Redesigning a minibinder against signal peptidase I

The target was signal peptidase I from a Chloroflexota bacterium.

Target sequence: MSLFRSAAALVVGGSAFLFRSHFRVHGDSMSPGLRHGDLLHVIPRLWTPGRFERGAVVVAMSPVEDGSFWVKRVIGLPGEFVAFDYDGAVLIDDAPLPEPYRSGTSYEPVTPREQQRSTPWLCDDGYFLMGDNRDDSNDSRRYGPAPFHTIVGRVWFRWPSRRAALLRERAQ

Starting minibinder: MSEELKEALLKKYNIDAEPGEAIDVNNRPYPAFRFGNIVAYVDEEGTVYRFEMDEDGELRLIATYKDLDEFFS

Folding the sequences together gives this model.
């Protein structure tokens, strides 16, 4: 398996995001694990179907604005149903998903207690993406699962910027 | 962790490296550092994984080392 022969071989003339293996984090949707200003090194997806594992952090094309990207965590895999119980816990095919990476101790209730769970999303051929900072993330809960071809790649390295490191020091 | 790694690398090996983290498929972070086109991370057992970054930003695993002393030797 070739991990690293991807965007350069497929990209003709498009150097920005297809050759781009480095991305800067904007905003707080993956806080505290990834902070505004962090630099990410990404393993691009392969031509052959490399699949992303549940829990992987990925960079994907944003569904909101052309040419923009967002960084999110893979929660739902192709073929799965994603729903939320009355406490906001994620259910994968009706089974609770342990989420140690998630920040925040409360979510706006998506599911009334009487309902037991929300109406599920079918991931079909895509991935249900969510930010770790559940209260401050615009993600698949609004736009649905992301198609595989919109995922640029998986985050492999994180490099805190000097500004992000200074902000982290002050937060302590 | 990352800043402690940077200071240790400079102090012991005289390498001014940028500290960071590697994130495995299970989302576990490991200490990482880079300088020049070299990228490396250290796993739980102290094993150092050395990569080289090419002009397209691709990383290629070059070698593994028992520890940092071997890596820098």

All structures and all gains or losses in binding described here were predicted by computation, and none was checked by experiment.

1. The first step made the change L59F in the parent sequence, the best design at any given point. L59, on the binder's fifth strand, packed against target H41, W156 and F157. The variant's predicted affinity was far lower, and no reliable model of the complex emerged. Phenylalanine is hydrophobic like leucine, but its broad, rigid ring may have fitted poorly among the target's rings. The change was discarded.

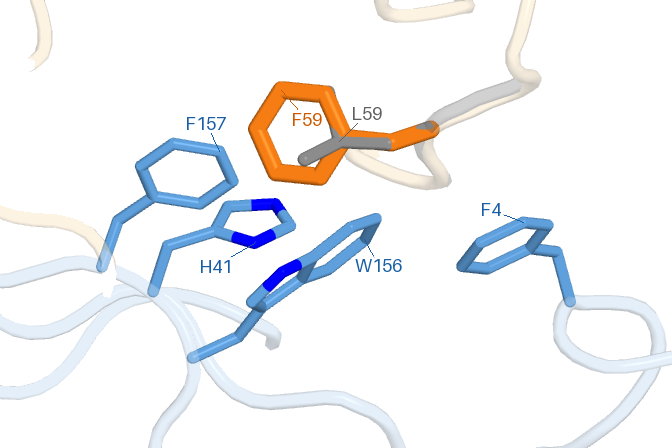
L59F overlaid on the parent's pose near target F4, H41, W156 and F157, with the old side chain gray, the new one orange and target residues blue. Each close-up shows one of several predicted models, with close polar atoms joined by dashes; the text goes by what most predictions agree on, which may be fewer bonds.

2. A22Q and R34M were made together. A22, on the binder's first strand, lay against target F157, and R34, on the second, against target W159. Judged against the parent sequence, the variant's predicted hold was much looser, and the pair was dropped. Its placement on the target was uncertain. Glutamine may have been too large and polar for the alanine's place, or methionine a poor substitute for arginine; this step could not separate the two.

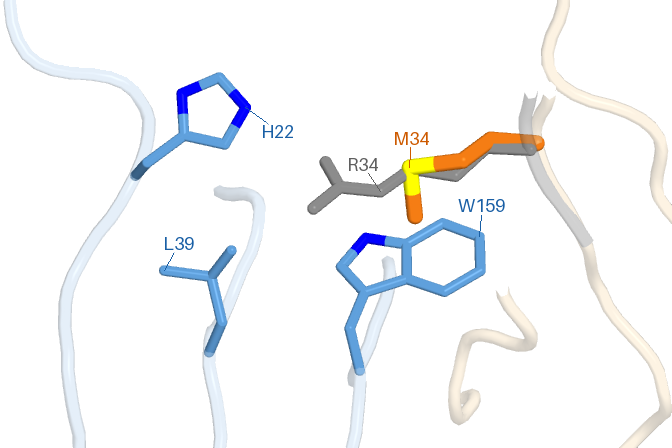
R34M overlaid on the parent's pose near target H22, L39 and W159.

3. R34H put a ring in place of the binder arginine that rested on target W159. The predicted effect on binding was strongly detrimental, and arginine was retained. With no dependable pose, the cause could only be inferred: the shorter, stiffer histidine may have been unable to lie along the tryptophan.

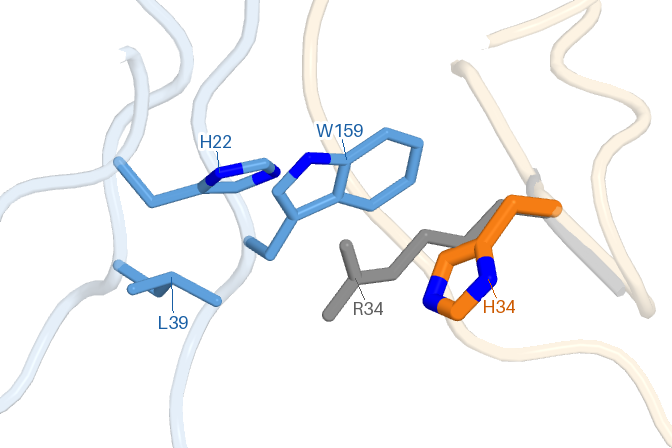
R34H overlaid on the parent's pose near target H22, L39 and W159.

4. R34M was next made alone, again replacing the binder's contact with target W159. In the prediction, the variant looked like neither a better nor a worse binder, and the parent sequence stood. Methionine still packed on W159, which suggested that this contact did not require a positive charge. The result also pointed to A22Q, alone or in combination, as the source of the loss in step 2.

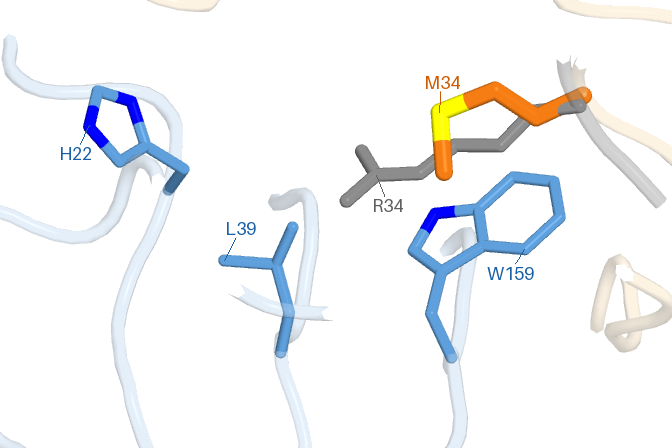
R34M beside target H22, L39 and W159.

5. G57Q and L59V altered the binder's fifth strand. G57 made backbone hydrogen bonds to target S21 and H41, while L59 packed on target H41, W156 and F157. Predicted affinity was lower than for the parent sequence, and neither change was kept. The complex could not be modelled with confidence. Glutamine may have disfavored a backbone shape open to glycine, or valine may have fallen short of the target's rings.

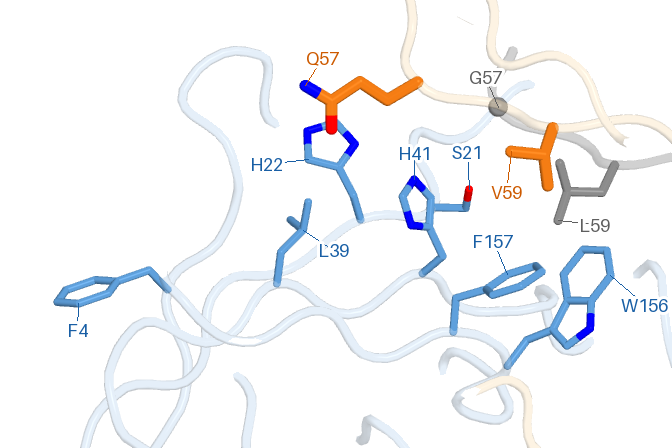
G57Q and L59V near target S21, H41, W156 and F157.

6. G20W added a large side chain to the binder's first strand, where glycine only grazed target R158, W159 and P160. The variant's computed hold was far looser than the parent's, so glycine stayed. No trustworthy pose was found. Tryptophan may have lacked room there, or disturbed the backbone pairing that began at the next binder residue.

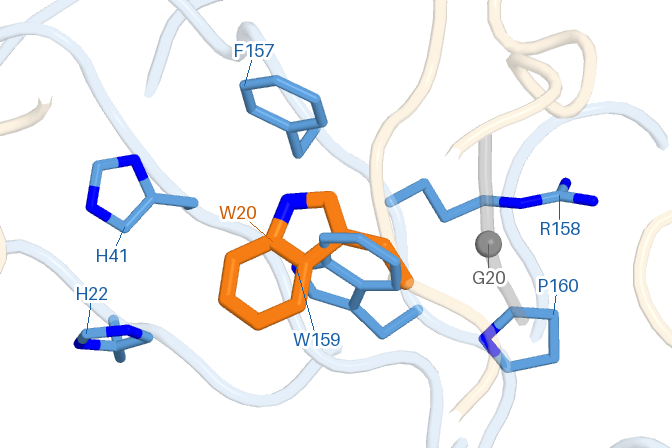
G20W overlaid on the parent's pose near target R158, W159 and P160.

7. E21N was combined with L59D. E21, on the binder's first strand, formed a backbone hydrogen bond and a salt bridge with target R158; L59 sat against target H41, W156 and F157. The modelled effect was severely detrimental, and both changes were rejected. The binding arrangement was unresolved, but either could have been costly: asparagine cannot form the salt bridge, and aspartate would bring a charge into a largely hydrophobic patch.

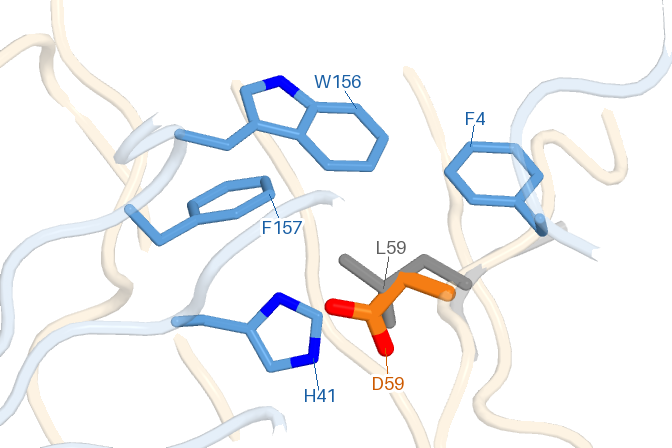
L59D overlaid on the parent's pose near target H41, W156 and F157.

8. L59Y replaced the binder leucine that packed on target H41, W156 and F157. The variant looked like a better binder in the prediction and became the parent sequence. Tyrosine kept all three contacts and added a hydrogen bond to target W159. Since phenylalanine had fared so badly in step 1, the benefit probably came from the hydroxyl group, which could anchor the ring in a suitable orientation.

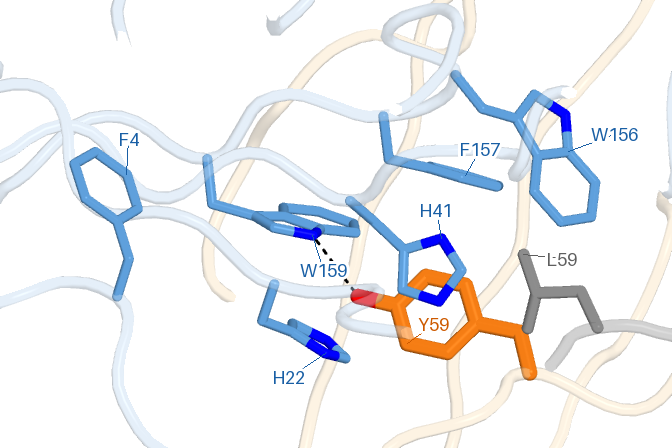
L59Y among target H41, W156, F157 and W159.

9. I23M changed a first-strand binder residue whose backbone was hydrogen-bonded to target R154 and W156. Predicted affinity fell far below that of the parent sequence, and isoleucine was kept. The variant had no well-defined pose. Although methionine offers the same backbone groups, it lacks isoleucine's β-branch, which favors an extended chain and may have held this strand in shape for pairing.

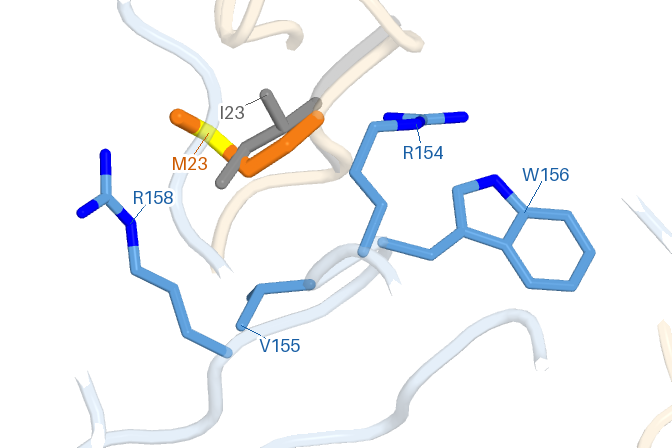
I23M overlaid on the parent's pose near target R154, V155 and W156.

10. E58S and Y59P changed neighbors on the binder's fifth strand. E58 brushed target S21 and H41, whereas Y59 packed on target H41, W156 and F157 and hydrogen-bonded to W159. The variant's predicted hold was looser, and the parent sequence remained. P59 retained only W156 and S58 met target W47, while binder M53 and D56 picked up target H41 and A8, respectively. These additions apparently did not make up for the tyrosine's lost contacts, though the serine's share in the result was unknown.

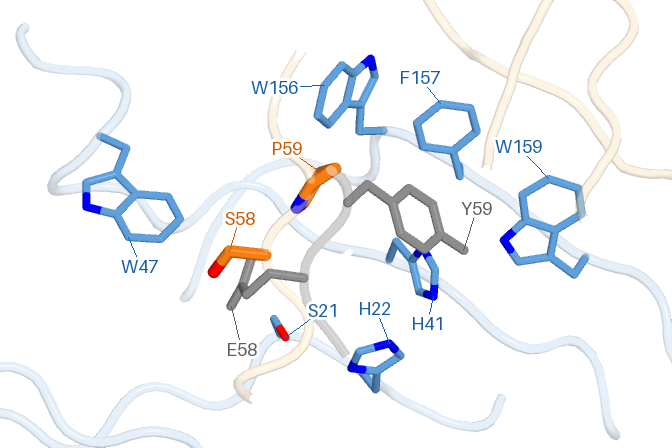
E58S and Y59P near target S21, H41, W47, W156, F157 and W159.

11. I23F and F33L were introduced together. Binder I23 bonded through its backbone to target R154 and W156, and F33, on the second strand, made only slight contact with target W159. The predicted effect was highly detrimental, and the pair was set aside. No convincing complex was obtained. A second loss on replacing I23 was consistent with a need for its branched shape, but F33L might also have disturbed the binder's own packing.

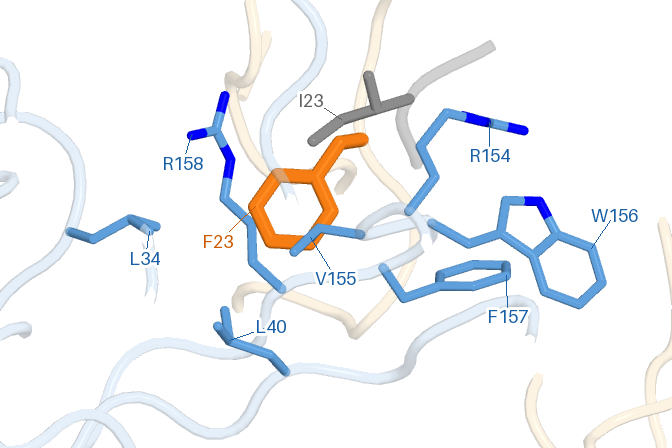
I23F overlaid on the parent's pose near target R154, V155, W156 and F157.

12. Y59N exchanged the binder tyrosine, with its packing on target H41, W156 and F157 and its hydrogen bond to W159, for a small amide. By prediction, the variant looked like a much worse binder, so tyrosine stayed. Its position on the target was indeterminate. Asparagine can form hydrogen bonds, but probably had neither the reach nor the nonpolar surface needed here.

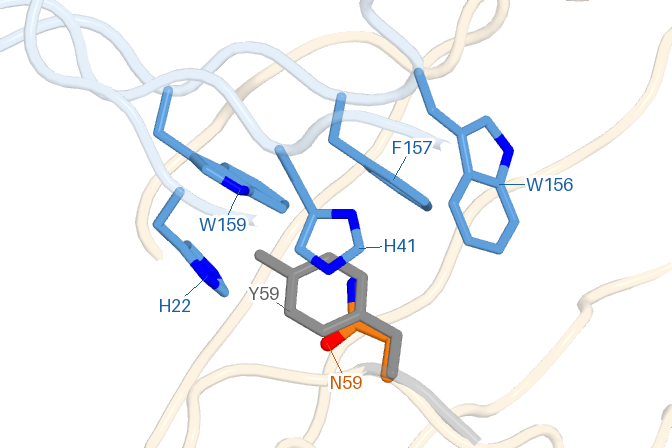
Y59N overlaid on the parent's pose near target H41, W156, F157 and W159.

13. R34K preserved the charge of the binder residue lying on target W159. Computed affinity was far lower than the parent's, and the change was discarded. No reliable pose accounted for the loss. Lysine is long and flexible like arginine and methionine, so neither length nor charge was a sufficient guide. Its compact ammonium tip may have suited this setting less well than a flat guanidinium or a neutral thioether.

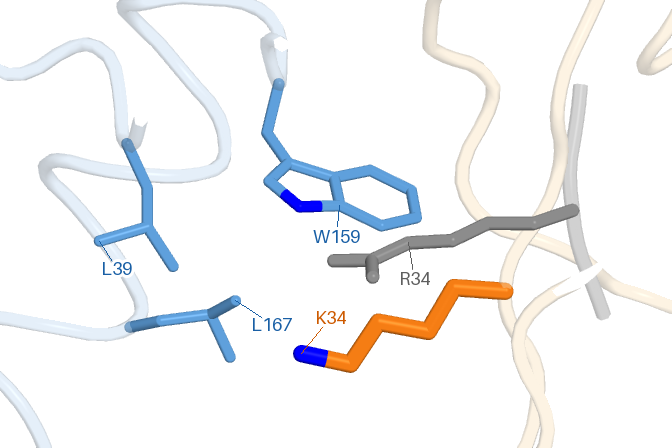
R34K near target L39, W159 and L167.

14. V25I was paired with V39N. V25, in a binder loop, lightly touched target E53 and R154; V39, on the third strand, packed on target F157 and W159. Judged against the parent sequence, the predicted hold was looser, and neither change was carried forward. The binder adopted a different pose, with I25 against target L34, V57 and V155 and N39 against W159 alone. Losing a hydrophobic contact with F157 may have outweighed the loop's gains, although the altered pose made the two changes hard to disentangle.

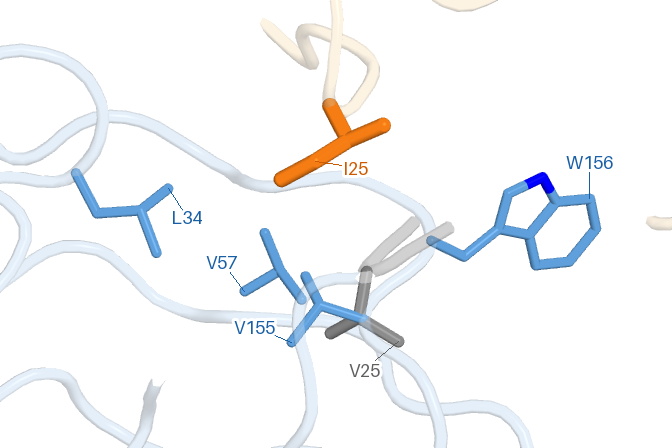
V25I near target L34, V57, V155 and W156, with the old binder overlaid on the new pose.

15. D24R and R34D reversed two binder charges. D24, on the first strand, made a backbone hydrogen bond to target R154, and R34 packed on target W159. The predicted effect on binding was strongly detrimental, leaving the parent sequence unchanged. The model gave no dependable arrangement. The new arginine might have been repelled by target R154, and the short aspartate would have covered little of W159, but neither change was tested alone.

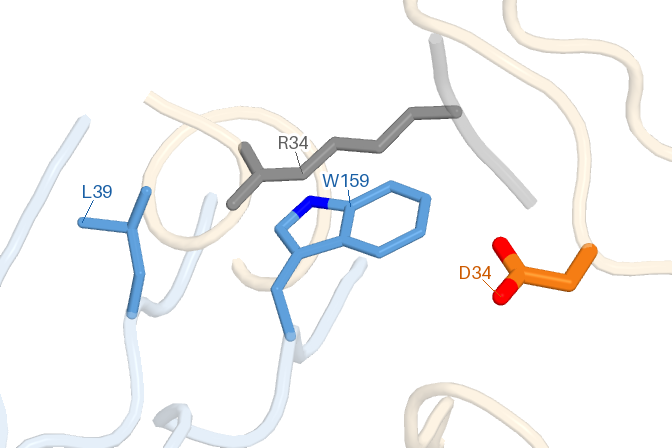
R34D overlaid on the parent's pose near target L39 and W159.

16. V25P and N26A altered the loop after the binder's first strand. V25 grazed target E53 and R154, and N26 had no consistent target contact. The variant looked like a better binder in the prediction and became the parent sequence. The pose shifted: P25 packed on target E53, G55 and A56, binder I23 gained packing on target W156, and A26 still had no steady partner. Hydrogen bonds from the backbones of binder I23 and D24 to target R154 were lost, as was that from binder N27 to target G55. A stiffer loop and added packing may have compensated, but the gain could be credited only to the pair.

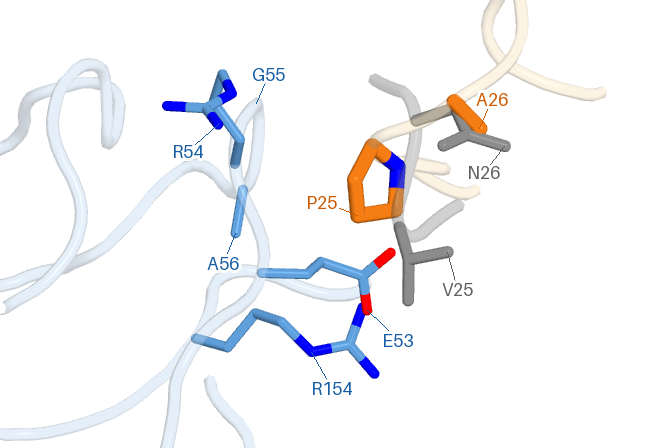
V25P and N26A near target E53, G55, A56 and R154, with the old binder overlaid on the new pose.

17. N27G and P29R changed the binder's second strand, at positions that had no steady target contact in the parent sequence. Predicted affinity was higher, and both were kept. R29 packed on target G33 and hydrogen-bonded to its backbone, despite lying near the like charges of target R73 and R158. G27 just reached target G55, A56 and R73. Binder I23 and D24 regained their backbone bonds to target R154, and I23 added packing on target V155, while P25 left target E53, G55 and A56. The new arginine contact and restored bonds plausibly explained the gain, though neither change was isolated.

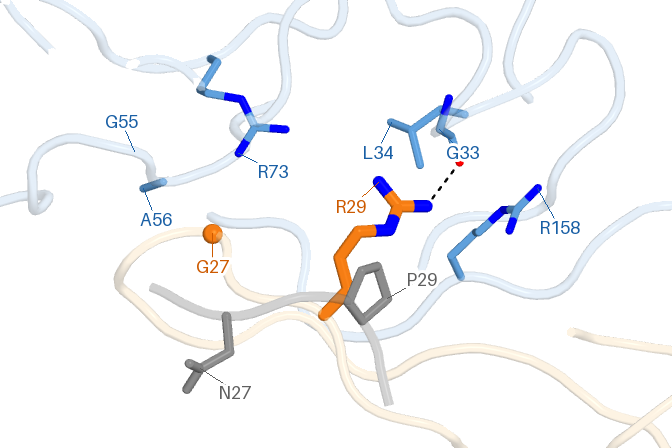
N27G and P29R near target G33, G55, A56, R73 and R158.

The best design overall carried V25P, N26A, N27G, P29R and L59Y. It was predicted to bind far better than the starting minibinder, and its interface was modelled with confidence.

Final sequence: MSEELKEALLKKYNIDAEPGEAIDPAGRRYPAFRFGNIVAYVDEEGTVYRFEMDEDGEYRLIATYKDLDEFFS

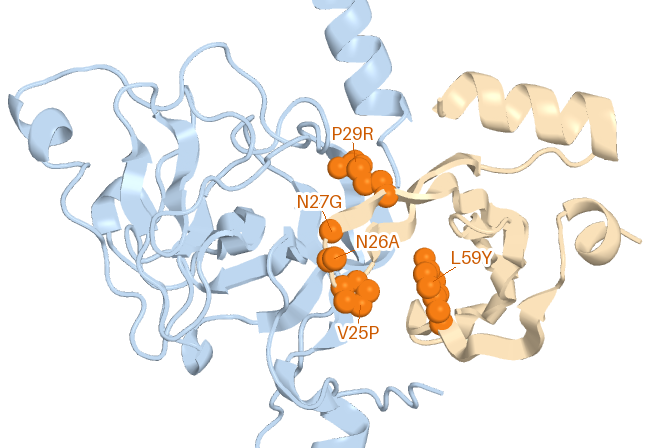
The final complex, with the target pale blue, the binder pale orange and side chains that differ from the start shown as orange spheres.

The predictions favored a binder that paired with the target strand from R154 to R158 and covered the aromatic run of W156, F157 and W159. The pairing came from the backbones of binder E21, I23 and D24, supported by glutamate's salt bridge to target R158 and β-branched isoleucine's packing on target V155 and W156. The cover came from small binder residues A22 and A32, hydrophobic V39, and aromatic Y41 and F51. Binder position 59 did best with tyrosine, which combined packing with a hydrogen bond to target W159, and position 34 accepted arginine or methionine. At the margins, the favored design had P25 against target R154, R29 against target G33, and E58 against target F4 and S21, with the loop and second-strand changes supported only as pairs.

The predictions argued against tryptophan at binder position 20, methionine at 23, histidine or lysine at 34, and phenylalanine or asparagine at 59. Less directly, they discouraged polar replacements at 22 and 39. Even substitutions that looked conservative brought large predicted losses around the target's aromatic rings.